# An antibody against a helical face of Rad50

A phenylalanine on one target helix sat where the antibody's two chains met, touched by a heavy-chain tyrosine and a light-chain tryptophan. It belonged to the DNA repair protein Rad50 from Arcobacteraceae, represented here by what may be a single domain.

The target sequence was: MITIQMKLKDIIEKIMIPESKTFLNELDEMINNNTSTDDDLEAKKDMEYFLEELQTILKTIDNNQLNDKEAEEIYEKINFMLEMHHNEHLDNEI

The starting antibody Fv was: VH: EVQLVQSGPEVKKPGASIKVSCRASGYISALDVITWVRQAPGQGLEWMGWINPGSGETNSAQKFQGRVTMTTDTSTSTAYMEVRSLRSDDTAVYYCARTYRLPYLESSFDYWGQGTLVTVSS VL: DIVMTQSPLSLPVTLGQPASISCRSSRGLQTPWGLNLLNWFQQRPGQSPRRLIHNAYIRDSGVPDRFSGSGSRTDFTLKISRVEAEDVGVYYCMQSFHRTRTFGQGTKVEIK

Co-folded model of the target and the binder:
Amino acid sequence: MITIQMKLKDIIEKIMIPESKTFLNELDEMINNNTSTDDDLEAKKDMEYFLEELQTILKTIDNNQLNDKEAEEIYEKINFMLEMHHNEHLDNEI
Amino acid sequence: EVQLVQSGPEVKKPGASIKVSCRASGYISALDVITWVRQAPGQGLEWMGWINPGSGETNSAQKFQGRVTMTTDTSTSTAYMEVRSLRSDDTAVYYCARTYRLPYLESSFDYWGQGTLVTVSS
Amino acid sequence: DIVMTQSPLSLPVTLGQPASISCRSSRGLQTPWGLNLLNWFQQRPGQSPRRLIHNAYIRDSGVPDRFSGSGSRTDFTLKISRVEAEDVGVYYCMQSFHRTRTFGQGTKVEIK
Repeated sequence: MITIQMKLKDIIEKIMIPESKTFLNELDEMINNNTSTDDDLEAKKDMEYFLEELQTILKTIDNNQLNDKEAEEIYEKINFMLEMHHNEHLDNEI
Repeated sequence: EVQLVQSGPEVKKPGASIKVSCRASGYISALDVITWVRQAPGQGLEWMGWINPGSGETNSAQKFQGRVTMTTDTSTSTAYMEVRSLRSDDTAVYYCARTYRLPYLESSFDYWGQGTLVTVSS
Repeated sequence: DIVMTQSPLSLPVTLGQPASISCRSSRGLQTPWGLNLLNWFQQRPGQSPRRLIHNAYIRDSGVPDRFSGSGSRTDFTLKISRVEAEDVGVYYCMQSFHRTRTFGQGTKVEIK
């Protein structure tokens, strides 16, 4: 039986963290090439905070300190974020 | 159900300290922090900072750094917020609230204490 | 710190009519994921604050559906589709984009 904590850990490790790191790499390239904007520098800082929070969730799961209701709430918010992210990409690509 | 019960109103002189307590009952998540917000009479809300009851980690607004100490006592499920060197413009209702420390992943619930009036007068 | 500016600061309303409150931030509140980290609070007379909306659009549990949030990046709006007597109070926006949160000045909603 797959627990909600296992689902949450999986989506964080396989989707959220890799996609966040890819975005950070793109921002780092723009900064290193002196093509970054002030918004890009702030986005890097914000994404670094977000990665830190994702790691905190993983640590809390690993320490058995995240109950089912908490995990369900976080999982729902992550799915909402992914839906918002997907919709914005569709608007830009179409 | 989570309840936050704060200590009663107090009157202090300038230069004194005040320590407001906030006792939590019900379930407290490992991701919860106790947030402190104040409101001067007739004024808006002002965020002061938070404390993680599990780790003791704190974060506070720059305005309050150096004058505000936040602590917890896990044996009584009570958070404390102390303001030192009180001034008359520290007169306010001080609220505690339970929030997640994960601001990008906010929960759908938010619990507040009843508020503690602190009056600073000569 | 991020400055949050609300307008209007005072909003007299007629029962049953719509109401709209604006909030502007001094910087963008949108994450790379497209989330806008903006919250709306209600404080009824003599009561503690209550969060109505988080992530700009999501109603908290128990909040009536006549409350809705919209906007993006720096410009946000709280709407009440049909004002009821219980909606009297002060409404605040708050950014949770930066770890040091900041509130708007508040908008006082009163019945005409």

All structures and binding outcomes here were predicted by computation, and none was measured. Numbering runs sequentially along each chain, and residues without a heavy-chain or light-chain label are the target's. Each variant was compared with the parent sequence, the best design so far, and its substitutions were carried forward only if it did better.

## 1. Light-chain W33K and I58M

The predicted effect of light-chain W33K and I58M on binding was severely detrimental. Light-chain Trp33, in CDR-L1, had nestled among Met16, Met47, Phe50, Met81 and Leu82, while light-chain Ile58 had rested on Phe80. The variant could not be placed reliably on the target. A charge probably suited the tryptophan's greasy surroundings poorly, though neither substitution was tested alone.

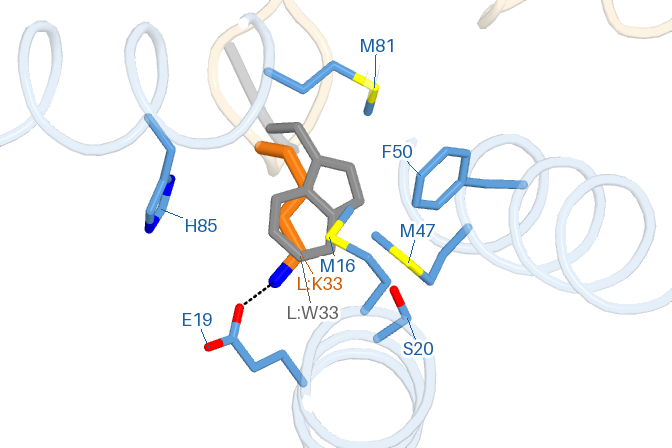
Light-chain W33K near Met47, Phe50 and Met81, with the old side chain gray, the new one orange and target residues blue. In every panel, a dashed line is a polar contact in that particular model; the description keeps to bonds found in a majority of the models.

## 2. Heavy-chain A30P, P103K and S108Q, light-chain Q30L

With heavy-chain A30P, P103K and S108Q and light-chain Q30L swapped in, the antibody ended up a stronger predicted binder and became the parent sequence. In CDR-H3, heavy-chain Lys103 formed a salt bridge with Asp46, and its backbone hydrogen-bonded to Glu53. Heavy-chain Pro30 stayed against Gln65, heavy-chain Gln108 grazed Glu73, and light-chain Leu30 gave up a hydrogen bond to Glu88. No single substitution could claim the credit.

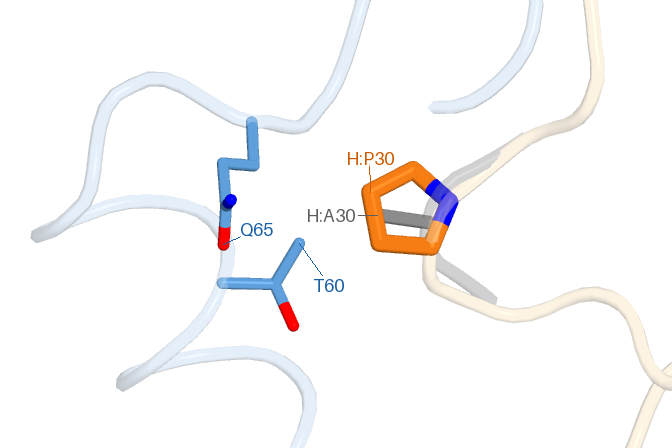
Heavy-chain A30P beside Thr60 and Gln65.

## 3. Heavy-chain F109Y, light-chain W33Y

Heavy-chain F109Y with light-chain W33Y was predicted to reduce affinity relative to the parent sequence. Heavy-chain Tyr109 added a hydrogen bond to Lys69. Light-chain Tyr33 kept the tryptophan's bond to Ser20 but no longer reached Glu19, Leu82 or His85, suggesting that the smaller ring underfilled this hollow.

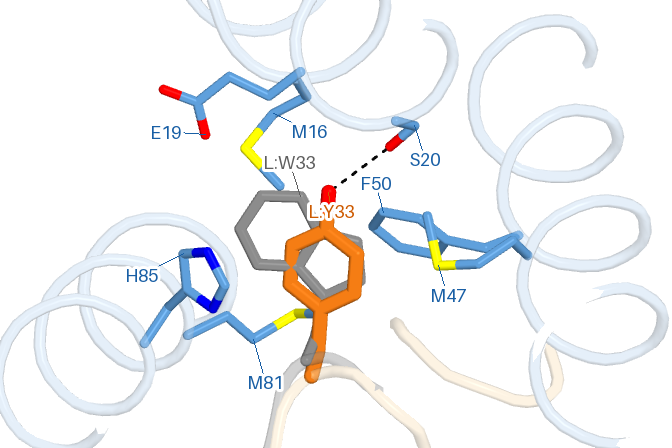
Light-chain W33Y among Glu19, Ser20, Phe50 and His85.

## 4. Heavy-chain L105F, light-chain F97H

Heavy-chain L105F and light-chain F97H brought a predicted gain in complex formation, and both were carried forward. Heavy-chain Leu105 had only brushed a groove between helices. Phenylalanine settled against Phe50, Leu54, Ile57, Ile74, Lys77, Ile78 and Met81. Filling this largely hydrophobic groove probably helped, although light-chain His97 also replaced packing against Asp46 with a hydrogen bond.

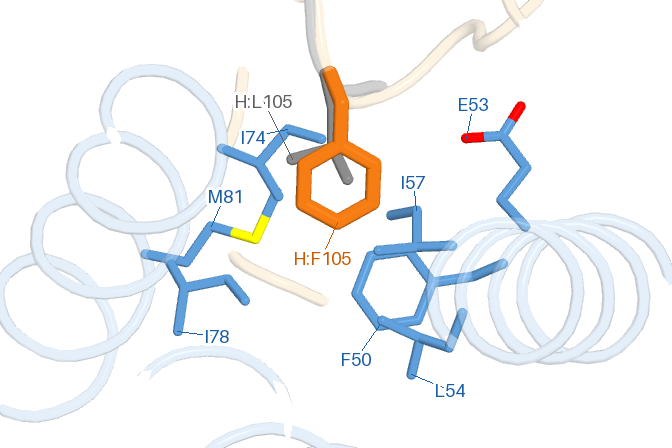
Heavy-chain L105F among Phe50, Leu54, Ile57 and Ile78.

## 5. Heavy-chain R101V and F105E

Once the binder acquired heavy-chain R101V and F105E, the modelled complex was far less stable. Heavy-chain Glu105 held on to Ile74 but lost the rest of the groove, plausibly because a carboxylate is costly to bury among hydrocarbons. Heavy-chain Val101 traded the arginine's glancing contacts for a backbone hydrogen bond to Tyr49.

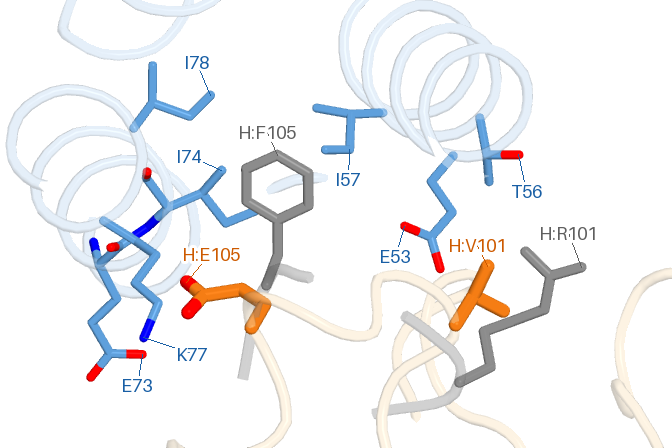
Heavy-chain F105E and R101V near Glu53, Ile57 and Ile74.

## 6. Heavy-chain S29E, P30V, L31Q and L102I

Given heavy-chain S29E, P30V, L31Q and L102I, predicted binding dropped steeply. In the parent sequence, heavy-chain Ser29 had hydrogen-bonded to Glu70, heavy-chain Pro30 and Leu31 had lain near Thr60, and heavy-chain Leu102 had covered Glu53 and Ile57. The new glutamate may have repelled Glu70, but no dependable bound arrangement emerged to support that idea.

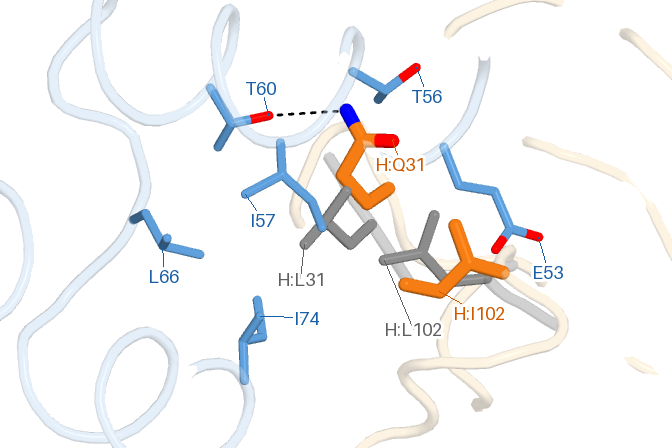
Heavy-chain L102I and L31Q near Ile57, Thr60 and Leu66.

## 7. Heavy-chain Y100S, light-chain H98Y

The computed effect of heavy-chain Y100S and light-chain H98Y on binding was favorable, and both entered the parent sequence. The serine shed faint contacts with Glu70 and Glu73, while the new tyrosine just reached Glu42. Elsewhere, heavy-chain Leu31 settled onto Thr60 and heavy-chain Phe105 onto Glu53, but heavy-chain Lys103 lost its salt bridge. These shifts did not clearly explain the gain.

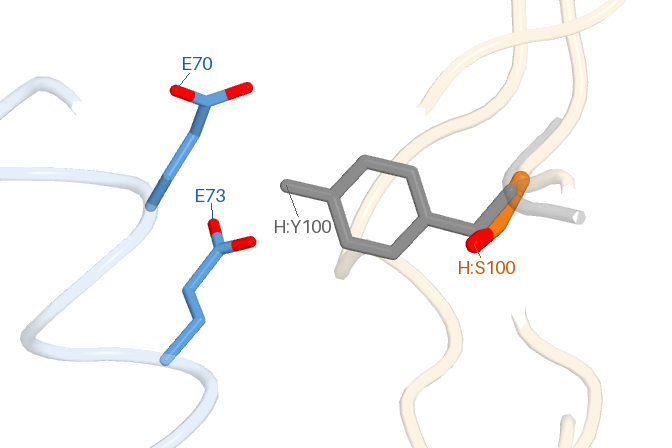
Heavy-chain Y100S beside Glu70 and Glu73.

## 8. Heavy-chain Y27H and K103F

Swapping in heavy-chain Y27H and K103F left a weaker predicted binder. Heavy-chain His27 lost the tyrosine's slight contacts with Gln65, Asn67 and Glu70. Heavy-chain Phe103 retained the backbone bond to Glu53 but no longer leaned on Tyr49. Removing a positive charge beside this acidic helix may also have mattered.

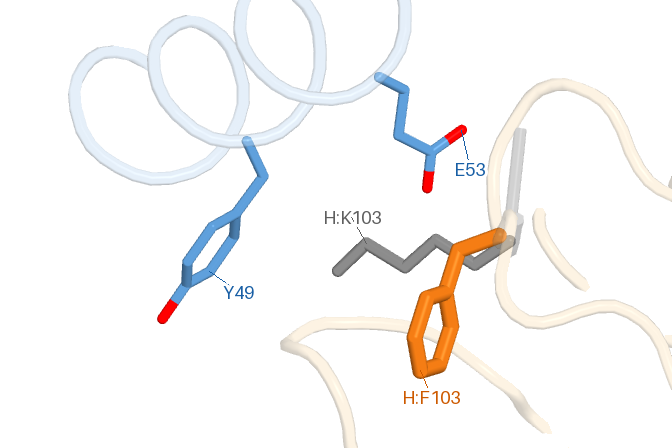
Heavy-chain K103F beside Tyr49 and Glu53.

## 9. Light-chain R27Y and L35I

Light-chain R27Y and L35I were predicted to roughly preserve affinity, so the parent sequence stood. Light-chain Tyr27 replaced a salt bridge to Glu42 with packing, and light-chain Ile35 kept Met81 but let go of Phe80. A new hydrogen bond from light-chain His54 to Lys77 may have offset those losses.

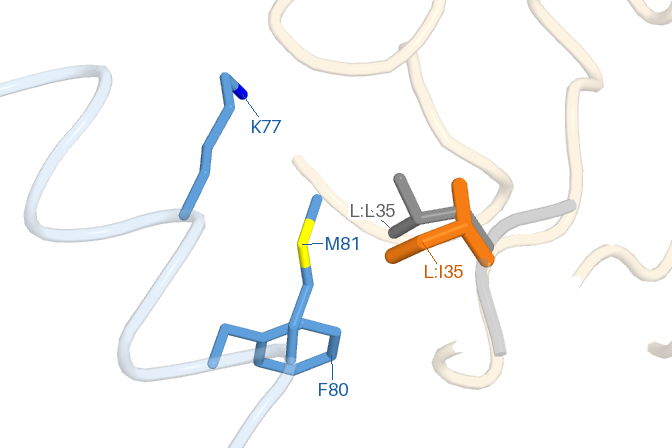
Light-chain L35I near Lys77, Phe80 and Met81.

## 10. Heavy-chain P30G and Y104I, light-chain L35V and N55Q

For heavy-chain P30G and Y104I with light-chain L35V and N55Q, the predicted consequence was a large loss in binding. Heavy-chain Tyr104 had stretched along Tyr49, Phe50 and Glu53 and hydrogen-bonded to the Asp46 backbone. Isoleucine, lacking the ring and hydroxyl, packed only against Phe50 and Met81. Light-chain Val35 lost Phe80, while light-chain Gln55 still skimmed Lys77. Heavy-chain Gly30 made a backbone bond with Gln65 but may have loosened its loop.

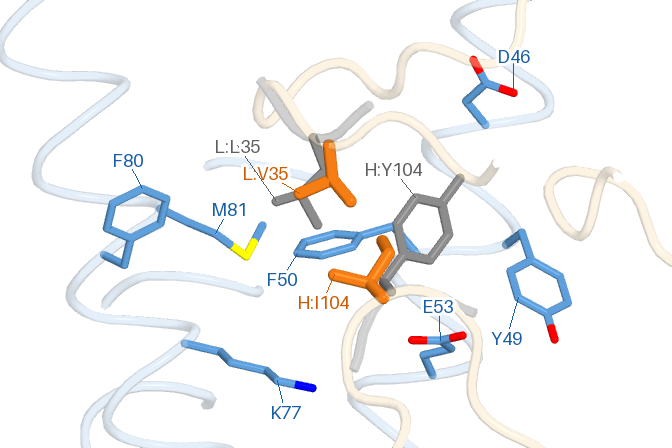
Heavy-chain Y104I and light-chain L35V near Asp46, Tyr49, Phe50 and Phe80.

## 11. Heavy-chain S29Q and L102Y, light-chain N55D and Y98N

When the binder took on heavy-chain S29Q and L102Y and light-chain N55D and Y98N, the computed complex became much less stable. Heavy-chain Tyr102 shifted from Ile57 to Thr56, light-chain Asn98 left Glu42, and light-chain Trp33 lost its bond to Ser20. Heavy-chain Gln29 still bonded to Glu70. New salt bridges, from light-chain Asp55 to Lys77 and heavy-chain Lys103 to Asp46, apparently could not compensate for the altered fit.

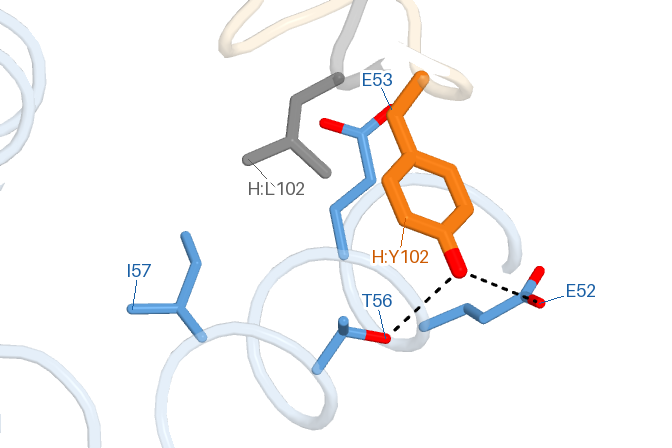
Heavy-chain L102Y near Glu53, Thr56 and Ile57.

## 12. Heavy-chain P30L and F105I

With heavy-chain P30L and F105I, predicted binding fell sharply. Heavy-chain Leu30 still met Gln65, but heavy-chain Ile105 reached only Ile74 and Lys77, and neighboring heavy-chain Tyr104 lost its packing against Tyr49 and Glu53. Hydrophobicity alone seemed insufficient, as the short, branched side chain did not span the groove.

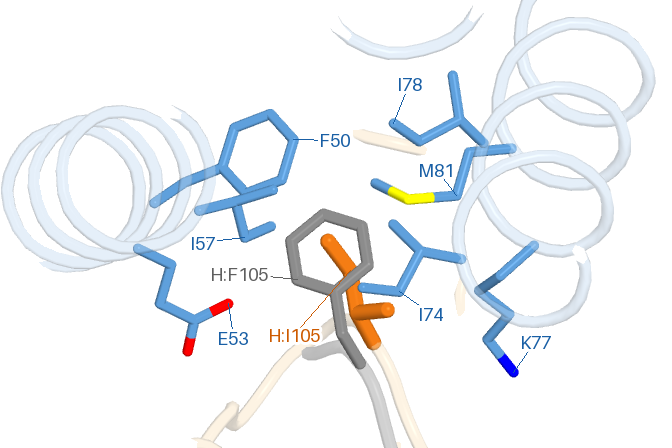
Heavy-chain F105I among Phe50, Ile57, Ile74 and Lys77.

## 13. Heavy-chain F105W, light-chain I58S

The modelled effect of heavy-chain F105W and light-chain I58S on binding was detrimental. Heavy-chain Trp105 kept the phenylalanine's contacts and added a hydrogen bond to Glu53. However, heavy-chain Tyr104 lost packing against Glu53, heavy-chain Asp32 approached the like-charged Glu70, and light-chain Ser58 lost touch with Lys77. The bulkier ring, the smaller serine or both could have been responsible.

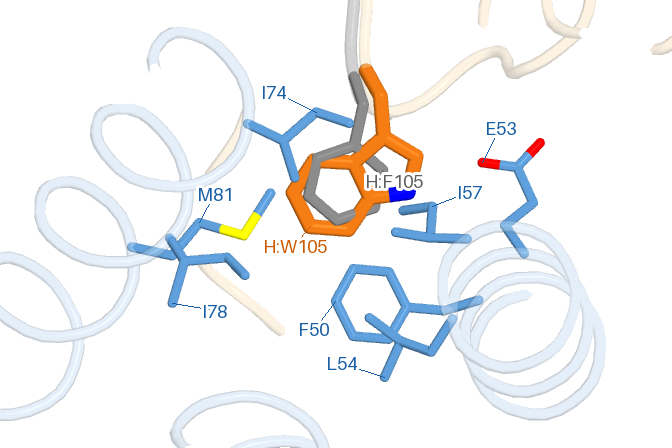
Heavy-chain F105W among Phe50, Glu53, Leu54 and Ile78.

## 14. Heavy-chain L102W, light-chain L30K

With heavy-chain L102W and light-chain L30K swapped in, the antibody ended up a far weaker predicted binder. Heavy-chain Trp102 added Thr56 to the leucine's contacts, and light-chain Lys30 formed a salt bridge with Glu88. Light-chain Trp33 lost its bond to Ser20 and heavy-chain Tyr104 rearranged against Asp46, but the contacts did not readily explain so large a loss.

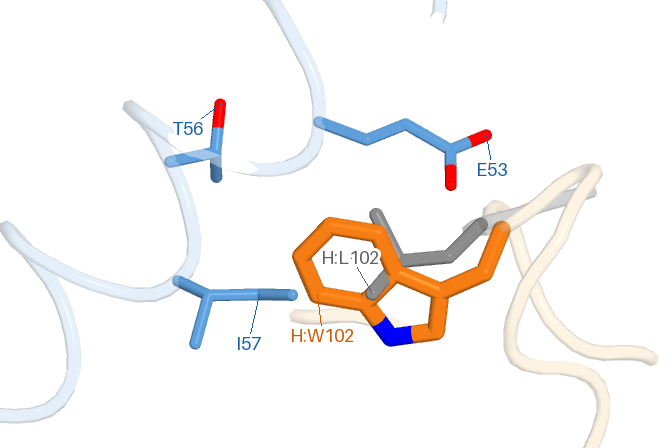
Heavy-chain L102W beside Glu53, Thr56 and Ile57.

## 15. Heavy-chain Y104T and F105Y

Heavy-chain Y104T and F105Y were predicted to reduce affinity greatly. Heavy-chain Thr104 gained a hydrogen bond to Glu53 but lost Tyr49 and the Asp46 backbone. Heavy-chain Tyr105 retained only Ile74, perhaps because its hydroxyl was unwelcome in the groove, or because its shortened neighbor no longer positioned it.

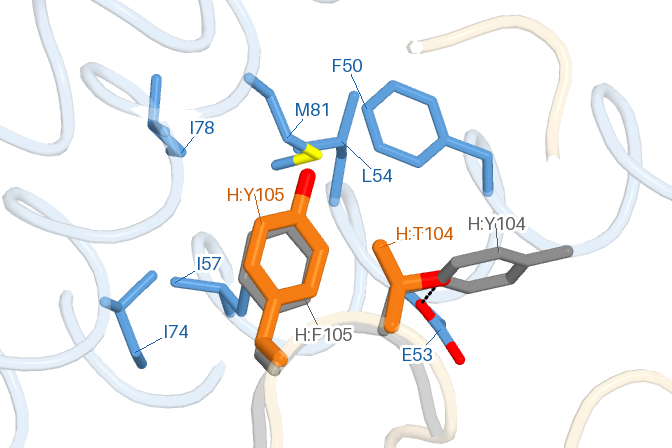
Heavy-chain F105Y and Y104T near Phe50, Glu53 and Ile74.

## What the target asked of a binder

The best design was variant 7, which also carried the substitutions of variants 2 and 4. It was predicted to bind far better than the starting antibody, with a confidently modelled interface.

Its sequence was: VH: EVQLVQSGPEVKKPGASIKVSCRASGYISPLDVITWVRQAPGQGLEWMGWINPGSGETNSAQKFQGRVTMTTDTSTSTAYMEVRSLRSDDTAVYYCARTSRLKYFESQFDYWGQGTLVTVSS VL: DIVMTQSPLSLPVTLGQPASISCRSSRGLLTPWGLNLLNWFQQRPGQSPRRLIHNAYIRDSGVPDRFSGSGSRTDFTLKISRVEAEDVGVYYCMQSHYRTRTFGQGTKVEIK

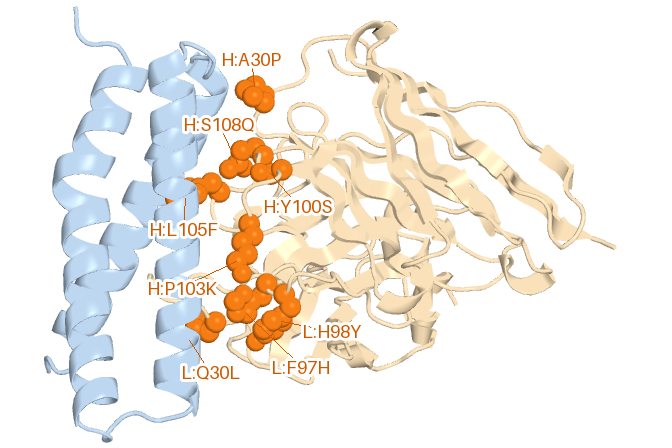
The whole final complex, with the target pale blue, the binder pale orange and side chains that differ from the start as orange spheres.

The predictions favored an aromatic core gathered around Phe50. Light-chain Trp33 filled the methionine-rich hollow and bonded to Ser20, heavy-chain Phe105 spanned the hydrophobic groove, and heavy-chain Tyr104 lay along Tyr49 while bonding to the Asp46 backbone. Around them, the preferred design kept leucine at heavy-chain 102, lysine at heavy-chain 103 beside the acidic helix, and a small hydrogen-bond donor at heavy-chain 29 facing Glu70. Light-chain 27 and 35 tolerated a joint change.

The predictions disfavored variants with charged or smaller side chains in that core, tyrosine or tryptophan at heavy-chain 105, or large rings at heavy-chain 102. Because substitutions always came in groups, these preferences remained inferences. Even so, designs that preserved the aromatic fit repeatedly fared better than those that disturbed it while gaining salt bridges at the rim.